User: A methionine on one helix of ferrous iron transport protein A, from Bacillota, faces both chains of an antibody Fv. How does the antibody meet this site?

Target: MPLPIAPAGEELTVKKVLLDDKNKRHFENLGITIGSKITVVSQVGGNVILKVREGRLALDRTQAMKILV

Starting Fv: VH: QVQLVQSGAEVKKPGASVKVSCKAFGYTFDDAYMHWVRQAPGQGLEWVGWILMGFPFPKYAQKFQGRVTMTRDTSISTAYMELSRLRSDDTAVYYCARLVMGDDGPELSWGQGTMVTVSS VL: DIQMTQSPSSVSASVGDRVTIACQASQYISKYLNWYQQRPGKAPQLLIYKASTLDSGVPSRFSGSGSGTDFTLTINSLQPEDFATYYCQQDVNTEWTFGGGTKLEIK

Co-folded model of the target and the binder:
Amino acid sequence: MPLPIAPAGEELTVKKVLLDDKNKRHFENLGITIGSKITVVSQVGGNVILKVREGRLALDRTQAMKILV
Amino acid sequence: QVQLVQSGAEVKKPGASVKVSCKAFGYTFDDAYMHWVRQAPGQGLEWVGWILMGFPFPKYAQKFQGRVTMTRDTSISTAYMELSRLRSDDTAVYYCARLVMGDDGPELSWGQGTMVTVSS
Amino acid sequence: DIQMTQSPSSVSASVGDRVTIACQASQYISKYLNWYQQRPGKAPQLLIYKASTLDSGVPSRFSGSGSGTDFTLTINSLQPEDFATYYCQQDVNTEWTFGGGTKLEIK
Repeated sequence: MPLPIAPAGEELTVKKVLLDDKNKRHFENLGITIGSKITVVSQVGGNVILKVREGRLALDRTQAMKILV
Repeated sequence: QVQLVQSGAEVKKPGASVKVSCKAFGYTFDDAYMHWVRQAPGQGLEWVGWILMGFPFPKYAQKFQGRVTMTRDTSISTAYMELSRLRSDDTAVYYCARLVMGDDGPELSWGQGTMVTVSS
Repeated sequence: DIQMTQSPSSVSASVGDRVTIACQASQYISKYLNWYQQRPGKAPQLLIYKASTLDSGVPSRFSGSGSGTDFTLTINSLQPEDFATYYCQQDVNTEWTFGGGTKLEIK
């Protein structure tokens, strides 16, 4: 499912990332690759805050739509 | 530029099913949302749902849950929308719309529409 | 569900006029609002995304504004090809909701 419709508070596994090559490296540097464990902390107006390992990451709706869990 | 070509008009009786196809030409990467939108004669636009072309995950509007099935065949770049248990208020033009979330903004293409008429 | 209320439902105007169309969301949608133009017998075409960004190839006489719940489409110096129906649409969480439409007619 696309990240914007994923349930909050659950640990999710990244299944696919819908990116071109230049953006793929950006998400990889943030710890988001296929198989990564992420948790949605909150979602406001399509913007998503994730927990990735011990850190938090904010994604806008456009970025969040590219992540399939 | 991606072009979307839909199947031809259909006339159906109440209680039947209809399956509309939407074939994409040009760019074939499967990073797209294929949306379906309908428009009854003289009425506004109504979202039916979408399917991911690269990952078999559909999402339906609540109104259509249980009556609509969206599928795709990535080998021929084609999406399908099937609506079952048709009734007269399902008479509409059904559009497919292909959305790719690009970094420089959305890339959105529309099919030409398919008229589905439901009458006894 | 997010409801989109569009007003007016129709407008009569002349070539060269300025027209303003309003759209209101039932809840906060940030700026994830799009505007579409639909000519009779044709599929809709994207005009504006993210409330105020013109899609490629759209004339600069079109402009959009707003955020949160209240949004506006403005068409300056109407041209003959601008007589069409206009829809607002939210896309906050991949699910689309359209406004009821505004038919722009020649006076």

Expert: All structures and binding effects here are inferred by computation, not observed. Numbering runs sequentially along each chain; H: and L: mark the antibody's heavy and light chains, and unprefixed residues are the target's.

That methionine, Met65, meets H:Tyr33, H:Met101 and L:Thr94. CDR-H2 gathers around Pro2 and Leu68, while the light chain covers Gly45 and Arg61.

User: What does L:Asp91→Ser do?

Expert: Predicted binding is reduced. This CDR-L3 aspartate holds Arg61 through a salt bridge and a backbone hydrogen bond. With serine, no reliable pose emerges, plausibly because the charge pairing is gone. The start remains the running best.

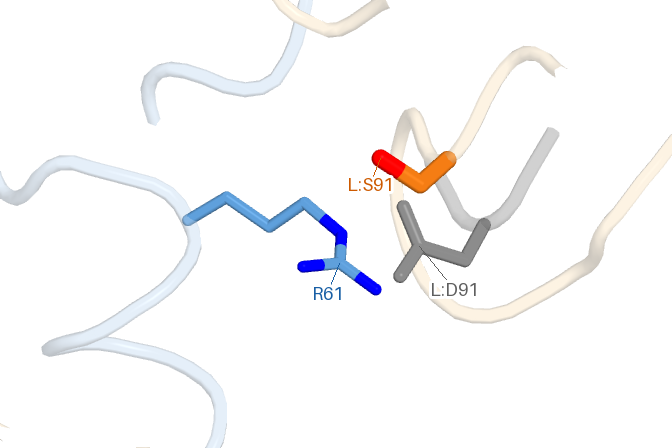
L:Asp91→Ser beside Arg61, with the old side chain gray, the new one orange and target residues blue. Dashes in these pictures mark polar contacts in a single prediction; the description keeps to bonds found in a majority of the models.

User: And H:Trp50→Phe?

Expert: Predicted affinity rises, making this the running best. Either ring rests on Pro2 from CDR-H2, but now H:Lys59 reaches Ile5, and L:Asn93 meets Pro4 and Ile5. The smaller ring may let its neighbours settle closer.

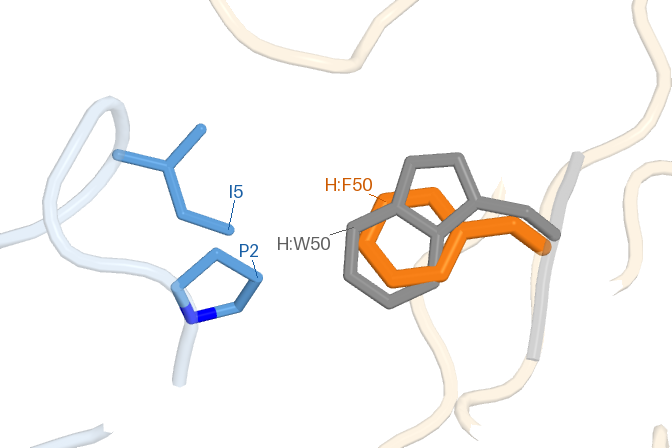
H:Trp50→Phe with Pro2 and Ile5.

User: What about H:Phe50→Val/L:Asp91→Trp?

Expert: This variant is predicted to bind far more weakly and is dropped. It cannot be placed with confidence. Losing the ring on Pro2 could hurt, as could trading Arg61's charged partner for a bulky indole.

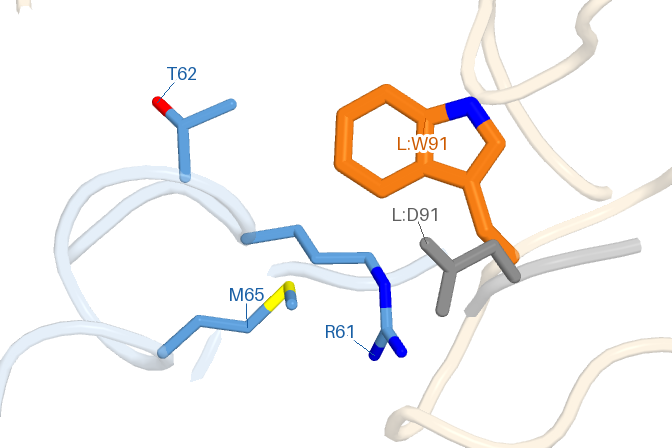
L:Asp91→Trp with Arg61, Thr62 and Met65.

User: How does L:Asn93→Met fare?

Expert: Predicted affinity falls, so asparagine stays. Methionine keeps the CDR-L3 contacts with Pro4 and Ile5, and L:Tyr32 gains packing against Asn47, but L:Glu95 leaves Ile5. The longer side chain may unsettle its loop.

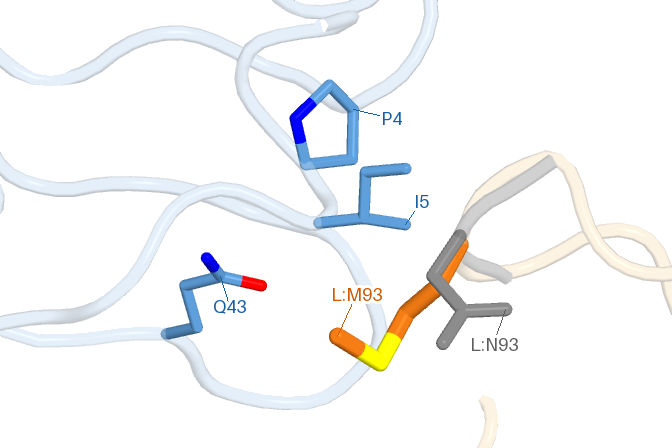
L:Asn93→Met with Pro4, Ile5 and Gln43.

User: And H:Met101→Thr/L:Asn93→Tyr?

Expert: The pair is expected to reduce affinity and is not kept. In CDR-H3, threonine reaches Met65 but lacks methionine's contact with Thr62. The tyrosine turns from Pro4 and Ile5 to Gln43 and Gly46, hydrogen-bonding to the Gly45 backbone. L:Thr94 gains Pro4, while L:Glu95 again loses Ile5. Either replacement could be responsible.

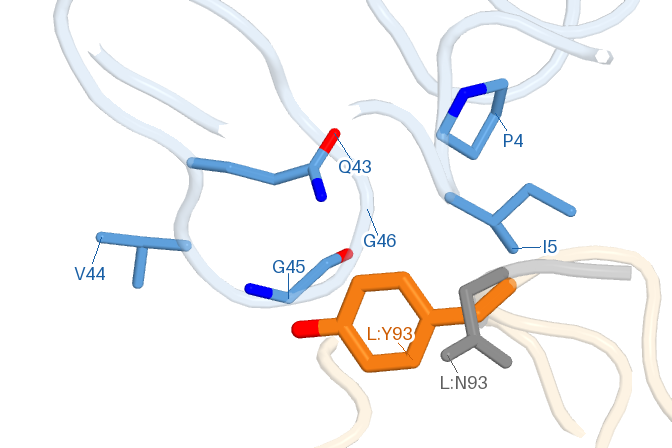
L:Asn93→Tyr with Pro4, Ile5 and Gln43 through Gly46.

User: What happens with H:Asp31→Tyr/H:Met101→Gly?

Expert: Predicted binding is greatly reduced, and the running best stands. In CDR-H1, H:Asp31 pairs with Lys16, lies against Leu18 and Leu19, and hydrogen-bonds to the Leu19 backbone. Tyrosine removes its charge, while glycine deletes the side chain covering Thr62 and Met65. No dependable pose remains, and both losses may contribute.

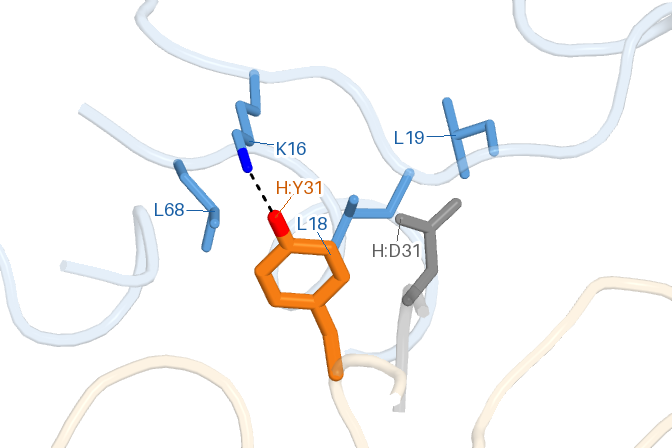
H:Asp31→Tyr with Lys16, Leu18, Leu19 and Leu68.

User: And H:Met101→Leu/L:Ser30→Asn?

Expert: Together they are predicted to strengthen binding, and both carry forward. Leucine keeps Met65 and exchanges Thr62 for Lys66. In CDR-L1, asparagine preserves serine's packing against Gly45 and adds a hydrogen bond to its backbone, which glycine leaves accessible. That may outweigh L:Asn93 losing Pro4 and Ile5, though neither replacement can be credited alone.

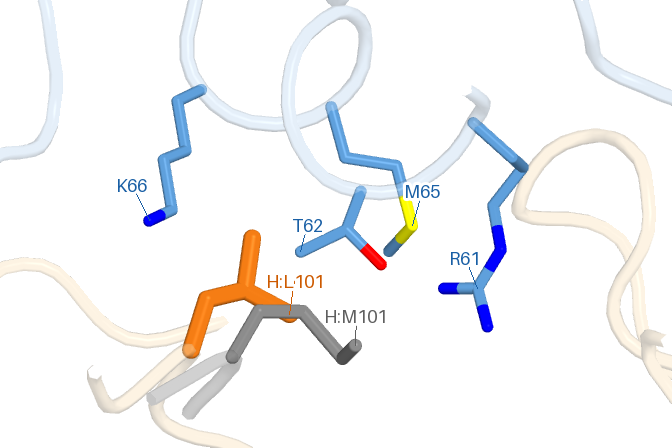
H:Met101→Leu with Arg61, Thr62, Met65 and Lys66.

User: What of H:Asp31→Ala/H:Asp103→Ile?

Expert: Predicted affinity falls steeply, so both aspartates stay. Alanine retains Leu18 but forfeits the Lys16 salt bridge. In CDR-H3, isoleucine loses the hydrogen bond to Asn23 and only grazes Asp20. Relieving the like-charge approach to Asp20 apparently cannot repay the lost polar contacts.

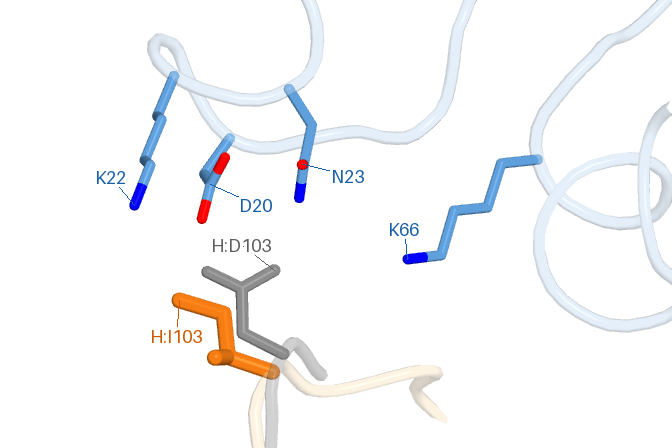
H:Asp103→Ile with Asp20, Lys22, Asn23 and Lys66.

User: And H:Leu52→Asp/H:Phe57→Trp?

Expert: These are expected to reduce affinity sharply and are discarded. H:Leu52 sits against Pro2 and Leu68, and H:Phe57 against Met1, Pro2 and Ile5. The variant has no trustworthy pose; a charge on this nonpolar patch, a larger ring, or both may spoil the fit.

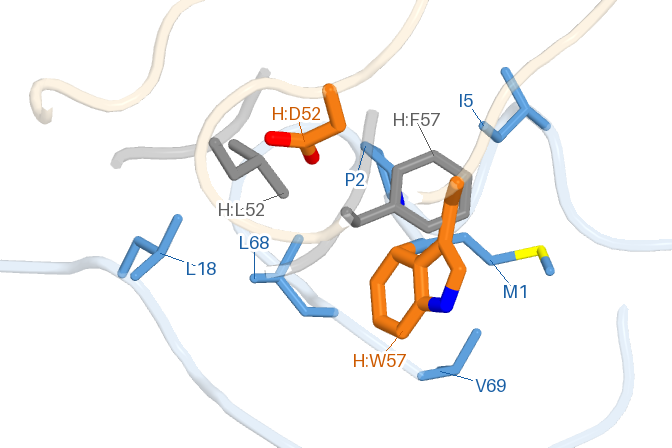
H:Leu52→Asp/H:Phe57→Trp with Met1, Pro2, Ile5 and Leu68.

User: What does H:Tyr33→Ile do?

Expert: It is predicted to weaken binding greatly, so tyrosine stays. This CDR-H1 residue spans Pro2 and Met65 and hydrogen-bonds to the Met65 backbone. Isoleucine has neither its reach nor its hydroxyl, which may explain why the pose becomes uncertain.

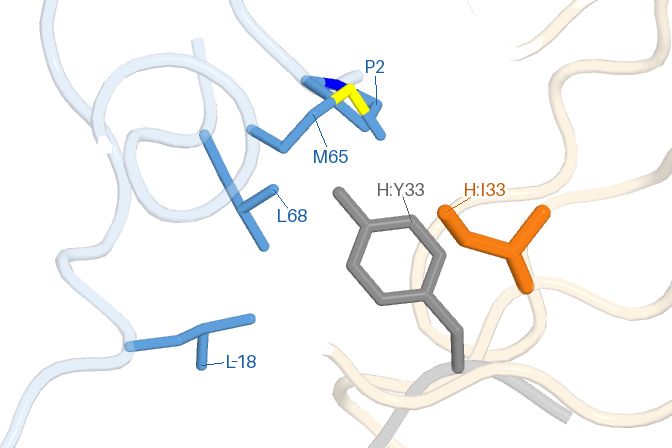
H:Tyr33→Ile with Pro2, Leu18, Met65 and Leu68.

User: How about H:Leu101→Met/H:Gly102→His?

Expert: Predicted binding is improved, giving a new running best. Methionine covers Thr62 and Met65, where leucine covers Met65 and Lys66. Histidine brushes Thr62 and Lys66 from a position where glycine has no consistent contact. Together they may cover the helix more fully.

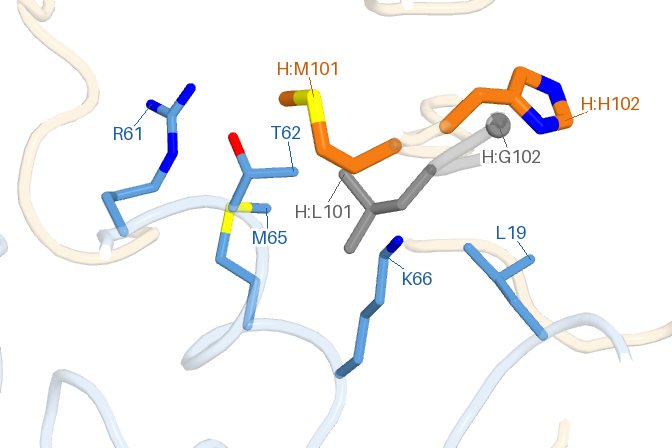
H:Leu101→Met/H:Gly102→His with Thr62, Met65 and Lys66.

User: And H:Met101→Leu/L:Val92→Tyr?

Expert: This variant is predicted to bind much more weakly and is set aside. Leucine adds Lys66 to Thr62 and Met65. In CDR-L3, tyrosine keeps Gly45, adds Gly46 and bonds to Arg61 through its own backbone. Despite other gains at Leu18 and Ile5, H:Phe50 loses Pro2, and L:Tyr28 loses Val44 and Gly45. Since H:Leu101 appears in an earlier improvement, tyrosine's bulk is the likelier cause, though unproven.

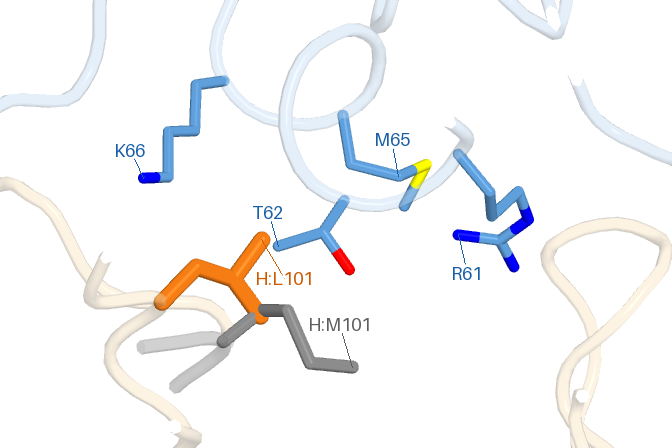
H:Met101→Leu with Arg61, Thr62, Met65 and Lys66.

User: What about H:Gly54→Ser/H:Val100→Leu?

Expert: The pair is expected to enhance affinity and joins the running best. In CDR-H2, serine gives up glycine's backbone hydrogen bond to Lys16 and only skims Lys16 and Leu18. In CDR-H3, leucine settles against Leu19, which valine scarcely reaches. That hydrophobic contact is a plausible source of the gain, but no variant isolates it.

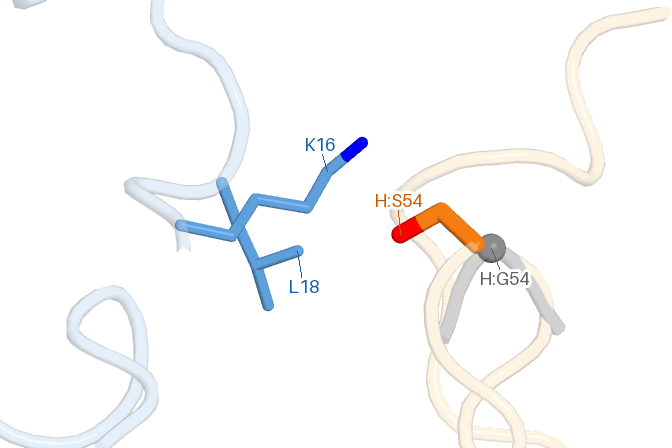
H:Gly54→Ser with Lys16 and Leu18.

User: And H:Phe55→Glu/L:Tyr32→His?

Expert: Predicted affinity falls a long way, and neither is kept. Glutamate trades CDR-H2 packing against Lys15 and Leu68 for a Lys15 salt bridge and a hydrogen bond to the Met1 backbone. Histidine only grazes Gly45 and Arg61, where the CDR-L1 tyrosine rests. L:Thr94 gains Ile5, but H:Phe50 loses Pro2, L:Tyr28 loses Val44, and L:Asn30 loses its hydrogen bond. The new polar contacts seem a poor substitute for aromatic packing.

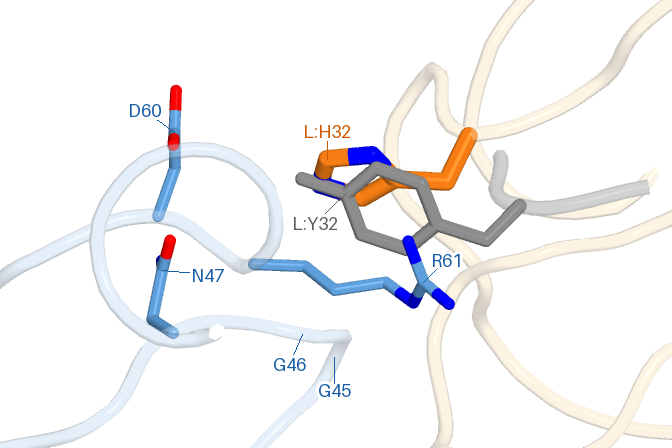
L:Tyr32→His with Gly45, Gly46, Asn47, Asp60 and Arg61.

User: How does H:His102→Leu/L:Val92→Gln fare?

Expert: Predicted binding is strongly reduced, leaving the running best in place. Leucine keeps histidine's faint contacts with Thr62 and Lys66 but not Leu19 or Lys22, and glutamine still meets Gly45. Hydrogen bonds from the H:Met101 backbone to Lys66 and from L:Asn30 to Gly45 disappear, while contacts with Gly46, Asn47 and Pro4 appear. These shifts do not clearly explain so large a drop.

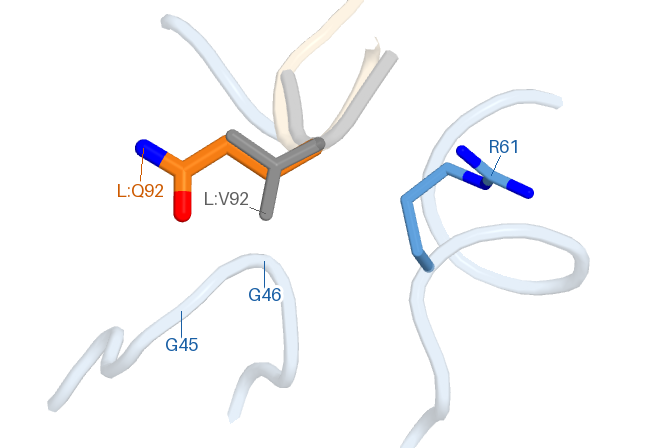
L:Val92→Gln with Gly45, Gly46 and Arg61.

User: And H:Phe50→Trp?

Expert: Predicted affinity falls, so phenylalanine stays. Tryptophan still rests on Pro2, L:Tyr32 gains a hydrogen bond to Asn47, and L:Thr94 meets Met65, but H:Lys59 loses Ile5. This fits the idea that the larger ring holds a neighbour away.

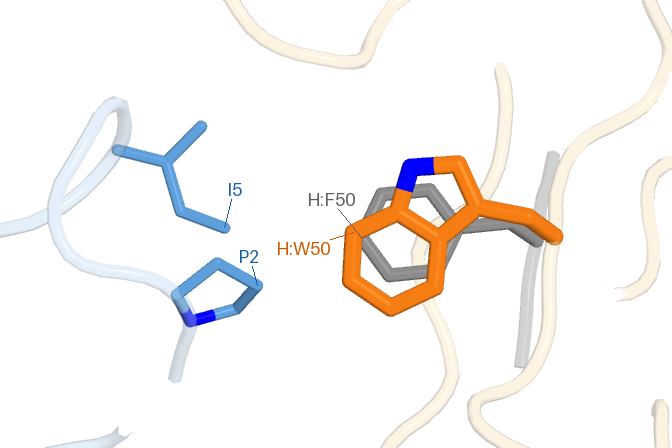
H:Phe50→Trp with Pro2 and Ile5.

User: Which design is best overall?

Expert: The one carrying H:Trp50→Phe/H:Gly54→Ser/H:Val100→Leu/H:Gly102→His/L:Ser30→Asn. It is predicted to bind far more tightly than the start, with a confidently modelled interface.

Its sequence: VH: QVQLVQSGAEVKKPGASVKVSCKAFGYTFDDAYMHWVRQAPGQGLEWVGFILMSFPFPKYAQKFQGRVTMTRDTSISTAYMELSRLRSDDTAVYYCARLLMHDDGPELSWGQGTMVTVSS VL: DIQMTQSPSSVSASVGDRVTIACQASQYINKYLNWYQQRPGKAPQLLIYKASTLDSGVPSRFSGSGSGTDFTLTINSLQPEDFATYYCQQDVNTEWTFGGGTKLEIK

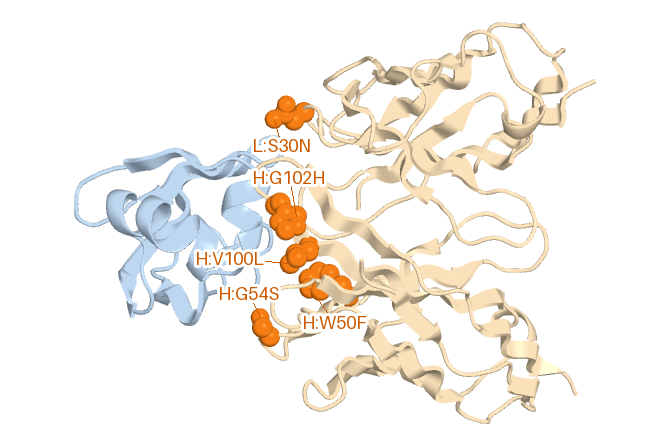
The whole final complex, with the target pale blue, the binder pale orange and side chains that differ from the start as orange spheres.

User: What does this target want from a binder?

Expert: From single replacements, the predictions favor H:Tyr33 bridging Pro2 and Met65, acidic L:Asp91 facing Arg61, phenylalanine over tryptophan at H:50, and asparagine over methionine at L:93.

Less certainly, from paired replacements, they favor nonpolar H:Leu52, H:Phe55 and H:Phe57 around Pro2 and Leu68, H:Leu100 against Leu19, and H:Met101 with H:His102 along the Met65 helix. They also favor acidic H:Asp31 and H:Asp103 near Lys16 and Lys66, with aromatic L:Tyr32, hydrogen-bonding L:Asn30 and compact L:Val92 around Gly45.

They argue against removing those acids, charging the nonpolar CDR-H2 patch, shrinking H:101, or enlarging L:92 or L:93, even when new contacts appear.